# An antibody Fv against a bacterial pterin diphosphokinase

A helical glutamate stood out at this target site: although charged, it had a phenylalanine and a proline of the starting antibody resting against it, as well as an asparagine hydrogen bond. It belonged to bacterial 2-amino-4-hydroxy-6-hydroxymethyldihydropteridine diphosphokinase, an enzyme of folate synthesis. All structures and binding outcomes here were predictions, with no affinity measurements behind them.

Target: MNRVVVGIGSNTADRDKRMAAAVDYFSASFSDVVVSSIYETLEWSGRYAPYLNCVAEGLTYRPIEEITDELKQYEIDNGRTPEMKLTGAVTIDMDIVLWNDEVIRPVDMEREYFRRGYDQLNGSSR

Starting Fv: VH: EVQLQQSGAELARPGASVKLSCKASGYTFTSYNTQWVKQRPGQGLEWIGAIYSTYGLTRYIQNFKGKATLTADKSSSTAYMQLSSLASEDSAVYYCARFPLYNGRVAIDYWGQGTSVTVSS VL: DIVMTQSPASLSMAIGEKVTIRCITSTDIDNNFNWYQQKPGEPPKLLISEAFFLAPGVPSRFSSSGYGTDFVFTIENMLSEDVADYYCLQIHIAPLTFGGGTKLEIK

Folding the sequences together gives this model.
Amino acid sequence: MNRVVVGIGSNTADRDKRMAAAVDYFSASFSDVVVSSIYETLEWSGRYAPYLNCVAEGLTYRPIEEITDELKQYEIDNGRTPEMKLTGAVTIDMDIVLWNDEVIRPVDMEREYFRRGYDQLNGSSR
Amino acid sequence: EVQLQQSGAELARPGASVKLSCKASGYTFTSYNTQWVKQRPGQGLEWIGAIYSTYGLTRYIQNFKGKATLTADKSSSTAYMQLSSLASEDSAVYYCARFPLYNGRVAIDYWGQGTSVTVSS
Amino acid sequence: DIVMTQSPASLSMAIGEKVTIRCITSTDIDNNFNWYQQKPGEPPKLLISEAFFLAPGVPSRFSSSGYGTDFVFTIENMLSEDVADYYCLQIHIAPLTFGGGTKLEIK
């Protein structure tokens, strides 16, 4: 059984709907799901629109490579295009930050857009 | 004033284990993560792994899974790396380093002075 | 694992010349990219964080550019104290990976 922790984000005009749909997708795709609140962060570079973010945790028997591909396909299926990314628009991102007890994306571990949600899920435990 | 003070040189026989230490000062140890890097004589830098003591998490590059074990003692602000089943290819300088950068930028910024490990038969 | 292809492996330059070192990554890493200088017998020293930002105390003749997969490091007006090994590092996806290094010497 593998523990997966995902950062979820959207900065488009319909970001509320995008975030809700992504949380529903995650909750249907994994077992024992826990999701942080949804919160707003300023885009860290200062160049793009503000994000809504959250952190979701779940369990799976599937390997990380399969989950990575599935999450990338979700992004594509939900309107992510190279053209939108060039303008700084992110319809939806779903990135694996932790897998079991291993850090996959060390930068995300240090950023407000992830730490706020992760600490909610882990804050009473450490 | 940020310092990472590493333990002294190690001379070991093949098959032995050594435990290297990295004592942090000048910063809040639990607010940062400790990285470990290997450098063989005349060679480039090779990342071994990291310990995220705040969350009790570790990460290793595949080649060091089972070879290196990272631990930390929060009360003494000291990170440790144990190397097991030593072989000649483990002869190298081992650095510890701090992550992330103090002012909110993400980088490995301060490095220890390095610990030389020599494995001789 | 993300492959970092650093070039050239060695470089001989005269004092005052422009030094250029390149790192190409096997996948898009945004700006999660650092440059290091290492002199003999010393640990690496951070020169540039997040692909663009000079570390405190680093002279302005050092610079870097790049985003995504193609990163370039530059020293304007090389000085004798710039003789060192240089390394790029990606911090986007663990395991963290260094480039192979560039040995910079005076011609």
């Amino acid at each position: 059984m593998n523990r997966v922790v995902v950062g979820i984000g959207s900065n488009t005009a319909d970001r509320d709907k995008r975030m809700a749909a992504a949380v529903d997708y995650f909750s249907a795709s994994f077992s024992d799901v826990v999701v942080s609140s949804i919160y707003e962060t300023l885009e860290w570079s200062g160049r793009y629109a503000p994000y809504l973010n959250c952190v979701a945790e779940g369990l799976t028997y599937r390997p990380i490579e399969e989950i990575t591909d599935e999450l990338k396909q979700y992004e594509i299926d939900n309107g992510r295009t190279p053209e939108m990314k060039l303008t700084g628009a992110v319809t939806i991102d779903m990135d694996i930050v932790l897998w079991n007890d291993e850090v996959i994306r060390p930068v995300d571990m240090e950023r407000e857009y992830f730490r706020r949600g992760y600490d909610q899920l882990n804050g009473s435990s450490r | 004033e940020v310092q990472l003070q590493q333990s002294g040189a190690e001379l070991a026989r093949p098959g032995a284990s050594v435990k290297l230490s990295c004592k942090a000062s000048g910063y809040t140890f639990t607010s940062y993560n400790t990285q470990w890097v290997k450098q063989r004589p005349g060679q480039g830098l090779e990342w071994i792994g990291a310990i995220y003591s705040t969350y009790g998490l570790t990460r290793y590059i595949q080649n060091f899974k089972g070879k290196a074990t990272l631990t930390a003692d929060k009360s003494s602000s000291t990170a440790y790396m144990q190397l097991s089943s030593l072989a000649s290819e483990d002869s190298a300088v081992y650095y510890c380093a701090r992550f992330p950068l103090y002012n909110g930028r993400v980088a490995i910024d301060y490095w220890g002075q390095g610990t030389s490990v020599t494995v001789s038969s | 694992d993300i492959v970092m292809t650093q070039s050239p492996a060695s470089l001989s330059m005269a004092i005052g010349e422009k030094v250029t070192i390149r790192c190409i990554t096997s996948t898009d890493i945004d700006n999660n990219f650092n440059w290091y200088q290492q002199k003999p017998g010393e640990p690496p020293k951070l020169l540039i964080s997040e692909a663009f930002f000079l570390a405190p105390g680093v002279p302005s003749r050092f610079s870097s550019s790049g985003y995504g997969t193609d990163f370039v490091f530059t020293i304007e007006n090389m000085l004798s104290e710039d003789v060192a090994d240089y390394y790029c590092l990606q911090i986007h996806i663990a395991p963290l990976t260094f480039g192979g290094g560039t040995k910079l010497e005076i011609k």

Numbering runs sequentially along each chain. Binder residues carry VH or VL, and bare residue names belong to the target. Each round was built on the current lead and compared with it.

## CDR-H2 and the target loop

Round 1 tried VH Y52->F, at a tyrosine that packed against V103 in a target loop. The variant was predicted to underperform the starting design and was dropped. It gave no reliable binding pose. Only a hydroxyl had been removed, so that group may have helped position the ring, although no hydrogen bond to the target accounted for it.

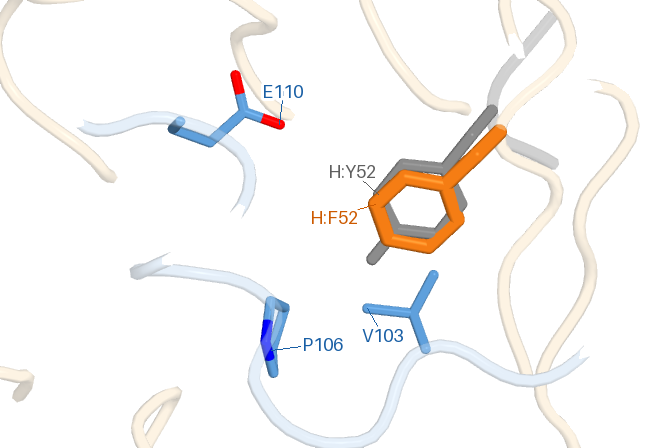
VH Y52->F near V103, P106 and E110, with the old side chain gray, the new one orange and target residues blue. Throughout, dashed lines are the polar contacts of just the one model drawn; the text counts only contacts that most of the models share.

## CDR-H3, CDR-L1 and the helix around V107

Round 2 made VH Y102->E, at a CDR-H3 position with no stable target contact. Predicted binding improved, and this became the current lead. The glutamate made no steady contact either, but VH T58 gained a backbone hydrogen bond with V103, VH R59 packed on V103, and VH V106 reached E110. The benefit was presumably indirect, perhaps through the shape or charge of the loop.

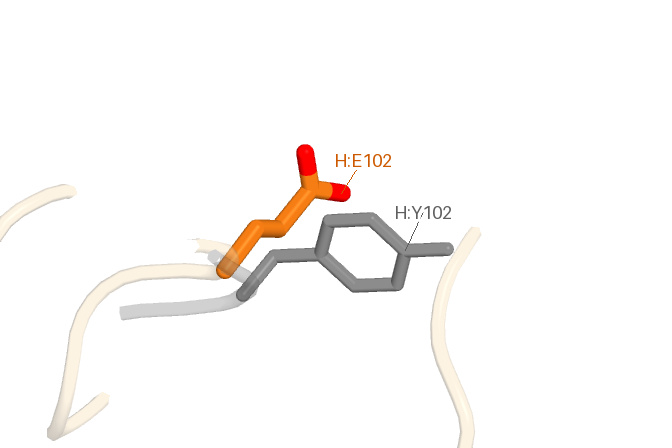
VH Y102->E, with no target residue near enough to be drawn.

In round 3, VL N32->F replaced a CDR-L1 asparagine lying against V107. The mutation lowered predicted affinity and was not kept. The phenylalanine still touched V107, and VH Y55 gained packing on D119, but VH L57 left V103 and VH T58 lost its backbone bonds to D101 and V103. A ring against a valine looked chemically reasonable, yet its bulk may have tilted the Fv away from the target loop.

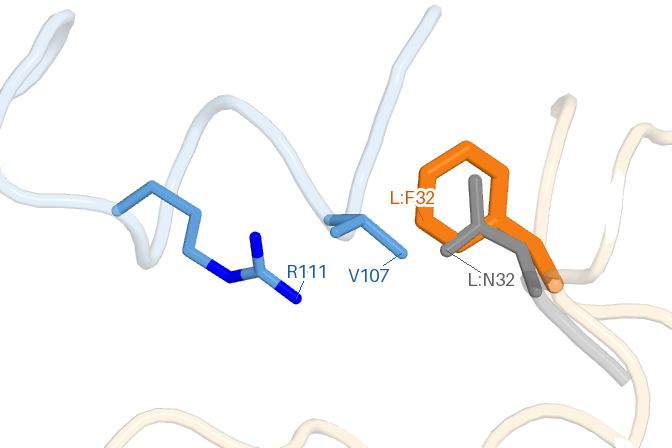
VL N32->F beside V107 and R111.

Round 4 assessed VH V106->L, where the CDR-H3 valine sat against V107 and E110. The model put this variant far below the current lead. No dependable pose emerged. Leucine is just as hydrophobic but reaches farther, which suggested there was little spare room against the helix.

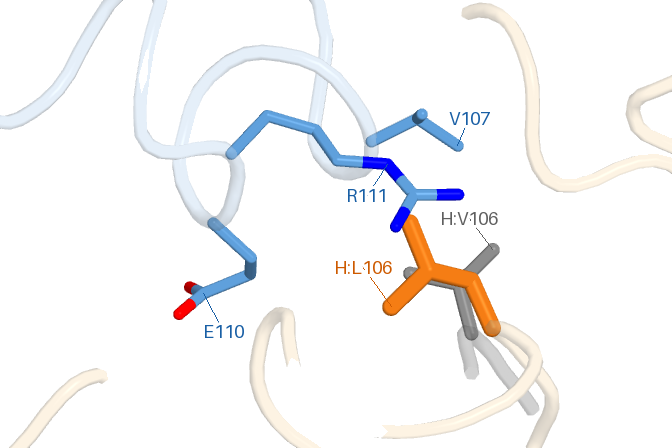
VH V106->L with V107, E110 and R111.

## CDR-H2 and the stretch from L98 to V103

Round 5 combined VH L57->Y/VH R59->V. The leucine had packed on L98, D101 and V103. The arginine had lain against E102 and V103, forming a salt bridge with the former and a hydrogen bond to the backbone of the latter. Predicted binding suffered badly, and the pair was discarded. The complex could not be placed with confidence. Valine could supply neither of the arginine's polar bonds, a plausible cause, but the larger tyrosine may also have contributed.

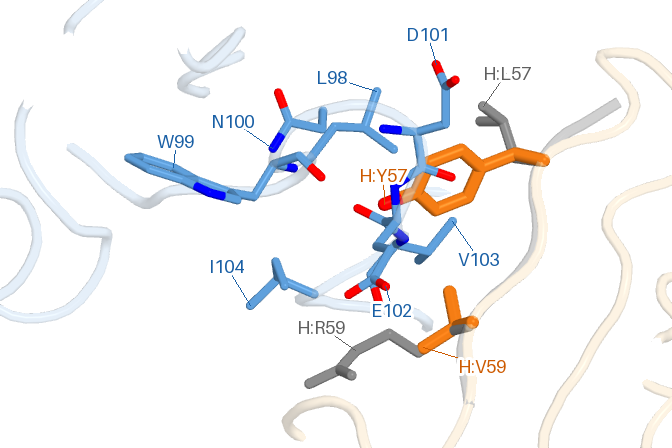
VH L57->Y/VH R59->V, laid onto the earlier design's pose, beside the target stretch from L98 to I104.

Round 6 paired VH L57->T/VH G104->L, changing the same leucine along with a CDR-H3 glycine that only grazed R111. Together they cut predicted affinity sharply, so the lead stood. Again the pose was uncertain. Threonine offered less hydrophobic surface, while leucine might have crowded or strained a loop that relied on glycine. The two effects could not be separated.

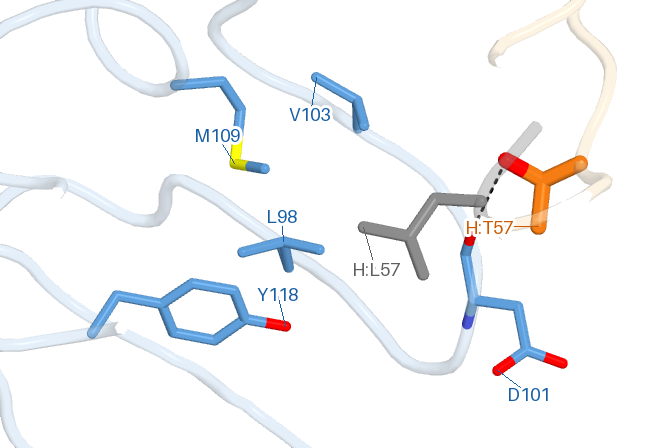
VH L57->T with L98, D101, V103, M109 and Y118.

## CDR-L3 near I104 and P106

Round 7 tested VL A94->P. The alanine had packed on I104 and shared a backbone hydrogen bond with it. The variant was predicted to fall well short of the current lead, and no convincing pose was found. Proline lacks an amide hydrogen and restricts the backbone, so it probably disrupted that pairing.

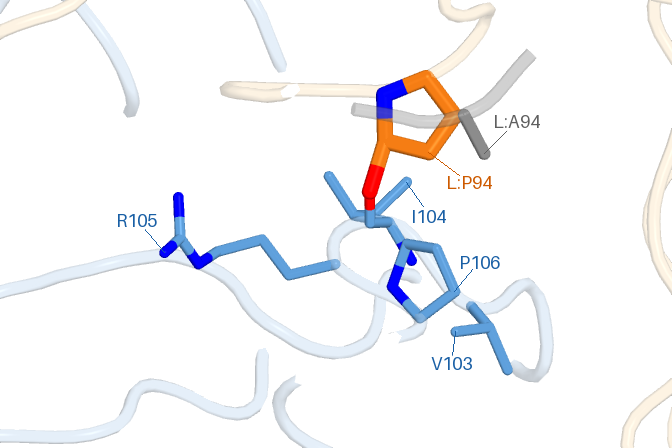
VL A94->P next to V103, I104, R105 and P106.

Round 8 made VL F33->L/VL L96->F. The phenylalanine had no lasting target contact, and the leucine just brushed P106. Computed binding was much poorer, and neither mutation was kept. There was no trustworthy pose to inspect. With so little direct contact at stake, disturbed packing beneath the loops was one possible explanation.

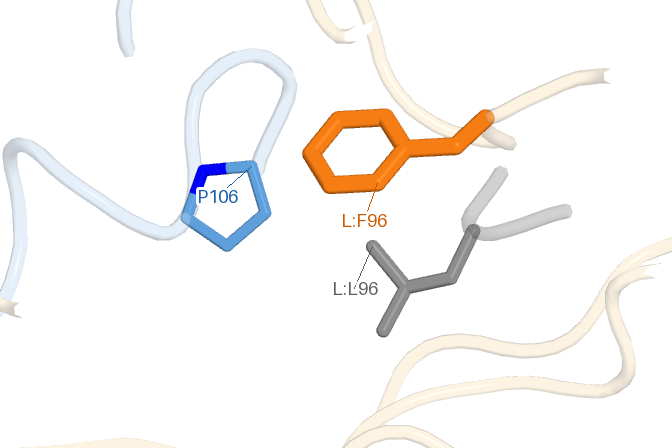
VL L96->F beside P106.

## The heavy chain at E110, R115 and D119

In round 9, VH N33->H replaced the CDR-H1 asparagine that hydrogen-bonded to E110. Expected affinity dropped steeply, and the mutation was set aside. The model settled on no reliable pose. Histidine can also donate a hydrogen bond, so the likely problem was the size and geometry of its ring.

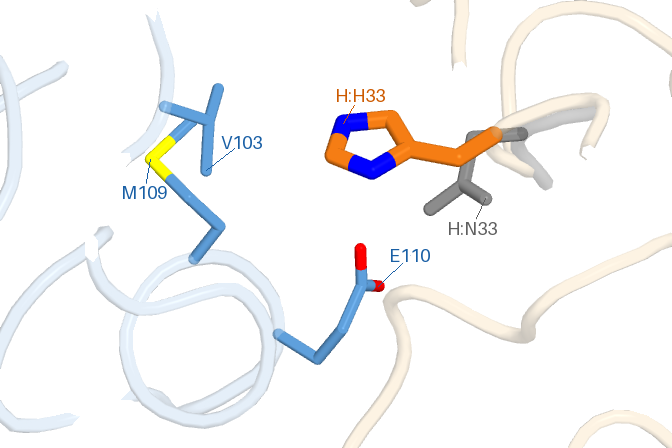
VH N33->H, laid onto the earlier design's pose, with V103, M109 and E110.

Round 10 introduced VH N33->I/VH Y55->R/VH R59->N. The asparagine had bonded to E110, and the arginine to E102 and the V103 backbone. The tyrosine had packed on M109 and Y118 while hydrogen-bonding to R115 and D119. This variant was predicted to do far worse than the current lead, which stayed. Its pose was unresolved. Isoleucine could not bond to E110, the new arginine risked repulsion from R115, and asparagine could not form the salt bridge, but no single mutation could be blamed.

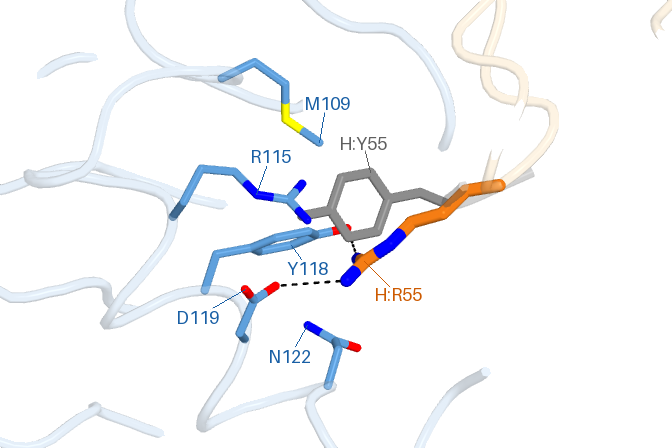
VH Y55->R among M109, R115, Y118, D119 and N122.

## The rim of the interface

Round 11 tried VH P100->S/VL N31->S. The proline had rested on E110, and the asparagine made glancing contact with W44. Modelled binding improved, and both were carried forward. Neither serine held a steady target contact. Instead, VH L101 packed on E110 and VL I93 on I104, while VH L57 lost L98 and V103, and VH T58 lost its backbone bond with D101. Removing the proline may have let CDR-H3 resettle, though neither mutation was tested alone.

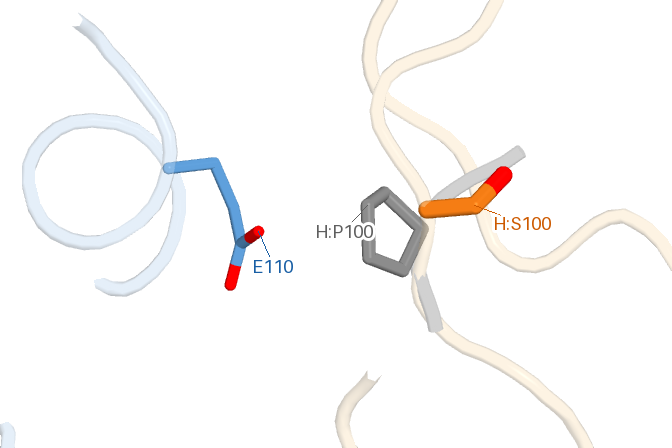
VH P100->S near E110.

Round 12 brought VH S53->P/VH A107->S/VL F52->S, none at a position with a steady target contact. The set raised predicted affinity and became the current lead. The proline barely reached R126, and the serines made no stable contact. Elsewhere, VH R105 gained packing on W44, and VL I93 lost R105. These contacts did not clearly explain the gain, which may have come from loop conformation.

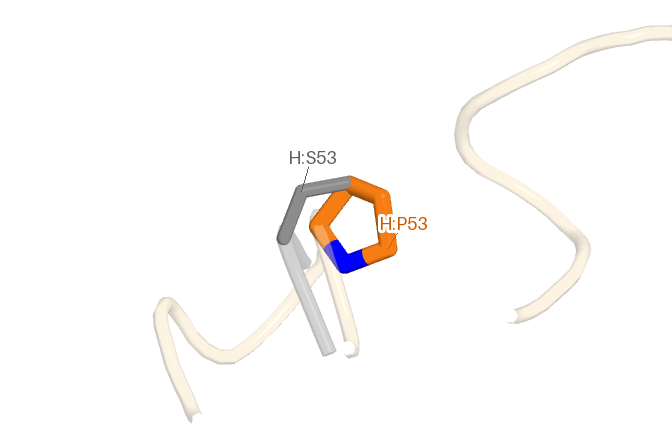
VH S53->P, with no target residue close enough to appear.

## CDR-L3 and the floor of the site

Round 13 assessed VL A94->T, where the alanine by then held only its backbone bond with I104. The variant was predicted to outperform the current lead and replaced it. Threonine kept that bond, added a hydrogen bond to the V103 backbone and packed on P106. VL I93 regained R105, while VH V106 lost E110. A small side chain with both a hydroxyl and a methyl group apparently suited an exposed backbone next to a proline.

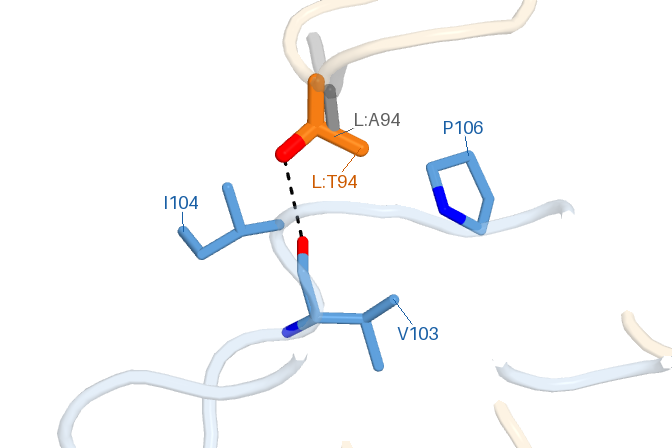
VL A94->T with V103, I104 and P106.

Round 14 combined VH F99->L/VL F33->L/VL T94->A. VH F99 had packed on P106 and E110, VL F33 had no steady contact, and the threonine had engaged V103, I104 and P106. Predicted binding suffered, and the set was rejected. VH L99 reached only E110, VL L33 stayed out of steady contact, and VL A94 kept just the I104 backbone bond, although VH V106 regained E110. Undoing round 13 probably cost something, and losing the ring against P106 may have added to it.

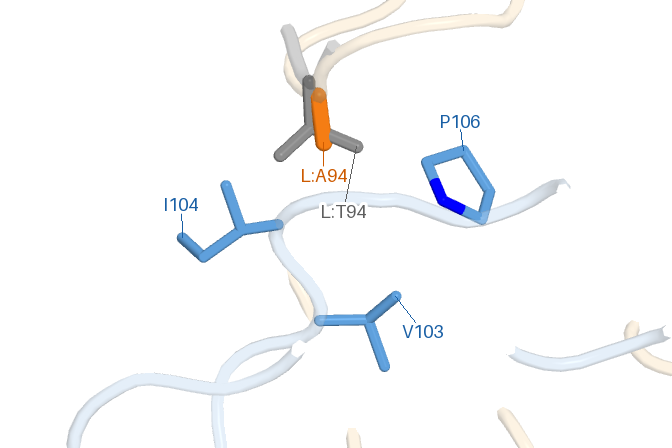
VL T94->A with V103, I104 and P106.

## The resulting design and what the target favored

The best design came from round 13 and carried VH S53->P/VH P100->S/VH Y102->E/VH A107->S/VL N31->S/VL F52->S/VL A94->T. It was predicted to bind far better than the start, with a confidently modelled interface.

Final Fv: VH: EVQLQQSGAELARPGASVKLSCKASGYTFTSYNTQWVKQRPGQGLEWIGAIYPTYGLTRYIQNFKGKATLTADKSSSTAYMQLSSLASEDSAVYYCARFSLENGRVSIDYWGQGTSVTVSS VL: DIVMTQSPASLSMAIGEKVTIRCITSTDIDSNFNWYQQKPGEPPKLLISEASFLAPGVPSRFSSSGYGTDFVFTIENMLSEDVADYYCLQIHITPLTFGGGTKLEIK

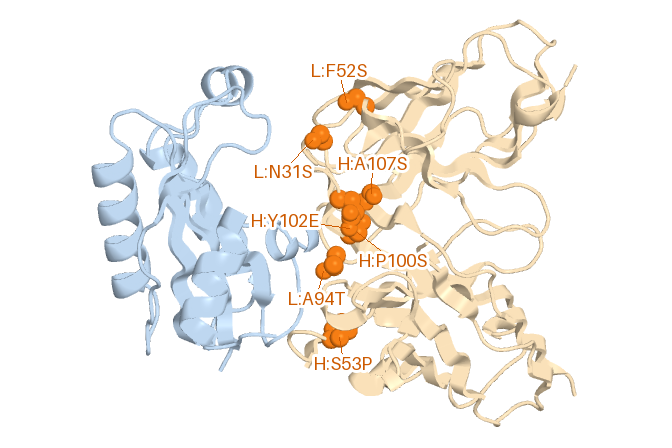
The final complex, with the target pale blue, the binder pale orange and side chains that differ from the start as orange spheres.

The predictions favored a binder that paired with the backbone of the target loop. VL T94 bonded to V103 and I104, and VH R59 bonded to V103 while joining VH K65 in salt bridges to E102. Beside them, tyrosine at VH 52 was preferred over phenylalanine.

On the helices, the models favored a compact hydrogen-bond donor at VH N33 for E110, and modest side chains at VH V106 and VL N32 against V107. The best design also kept the VH F99 ring over P106, VH Y55 against M109, R115, Y118 and D119, and VH L57 against D101, though these were only changed in combination. Salt bridges from VL E50 to R111 and VL D28 to K85 completed the edge but went untested.

The changes to avoid, by these predictions, were extra bulk facing V107 or E110, proline at VL 94, and combinations that removed the E102 salt bridge from VH R59. Most of the retained mutations lay at loop positions with little direct contact, leaving the central contacts largely in place.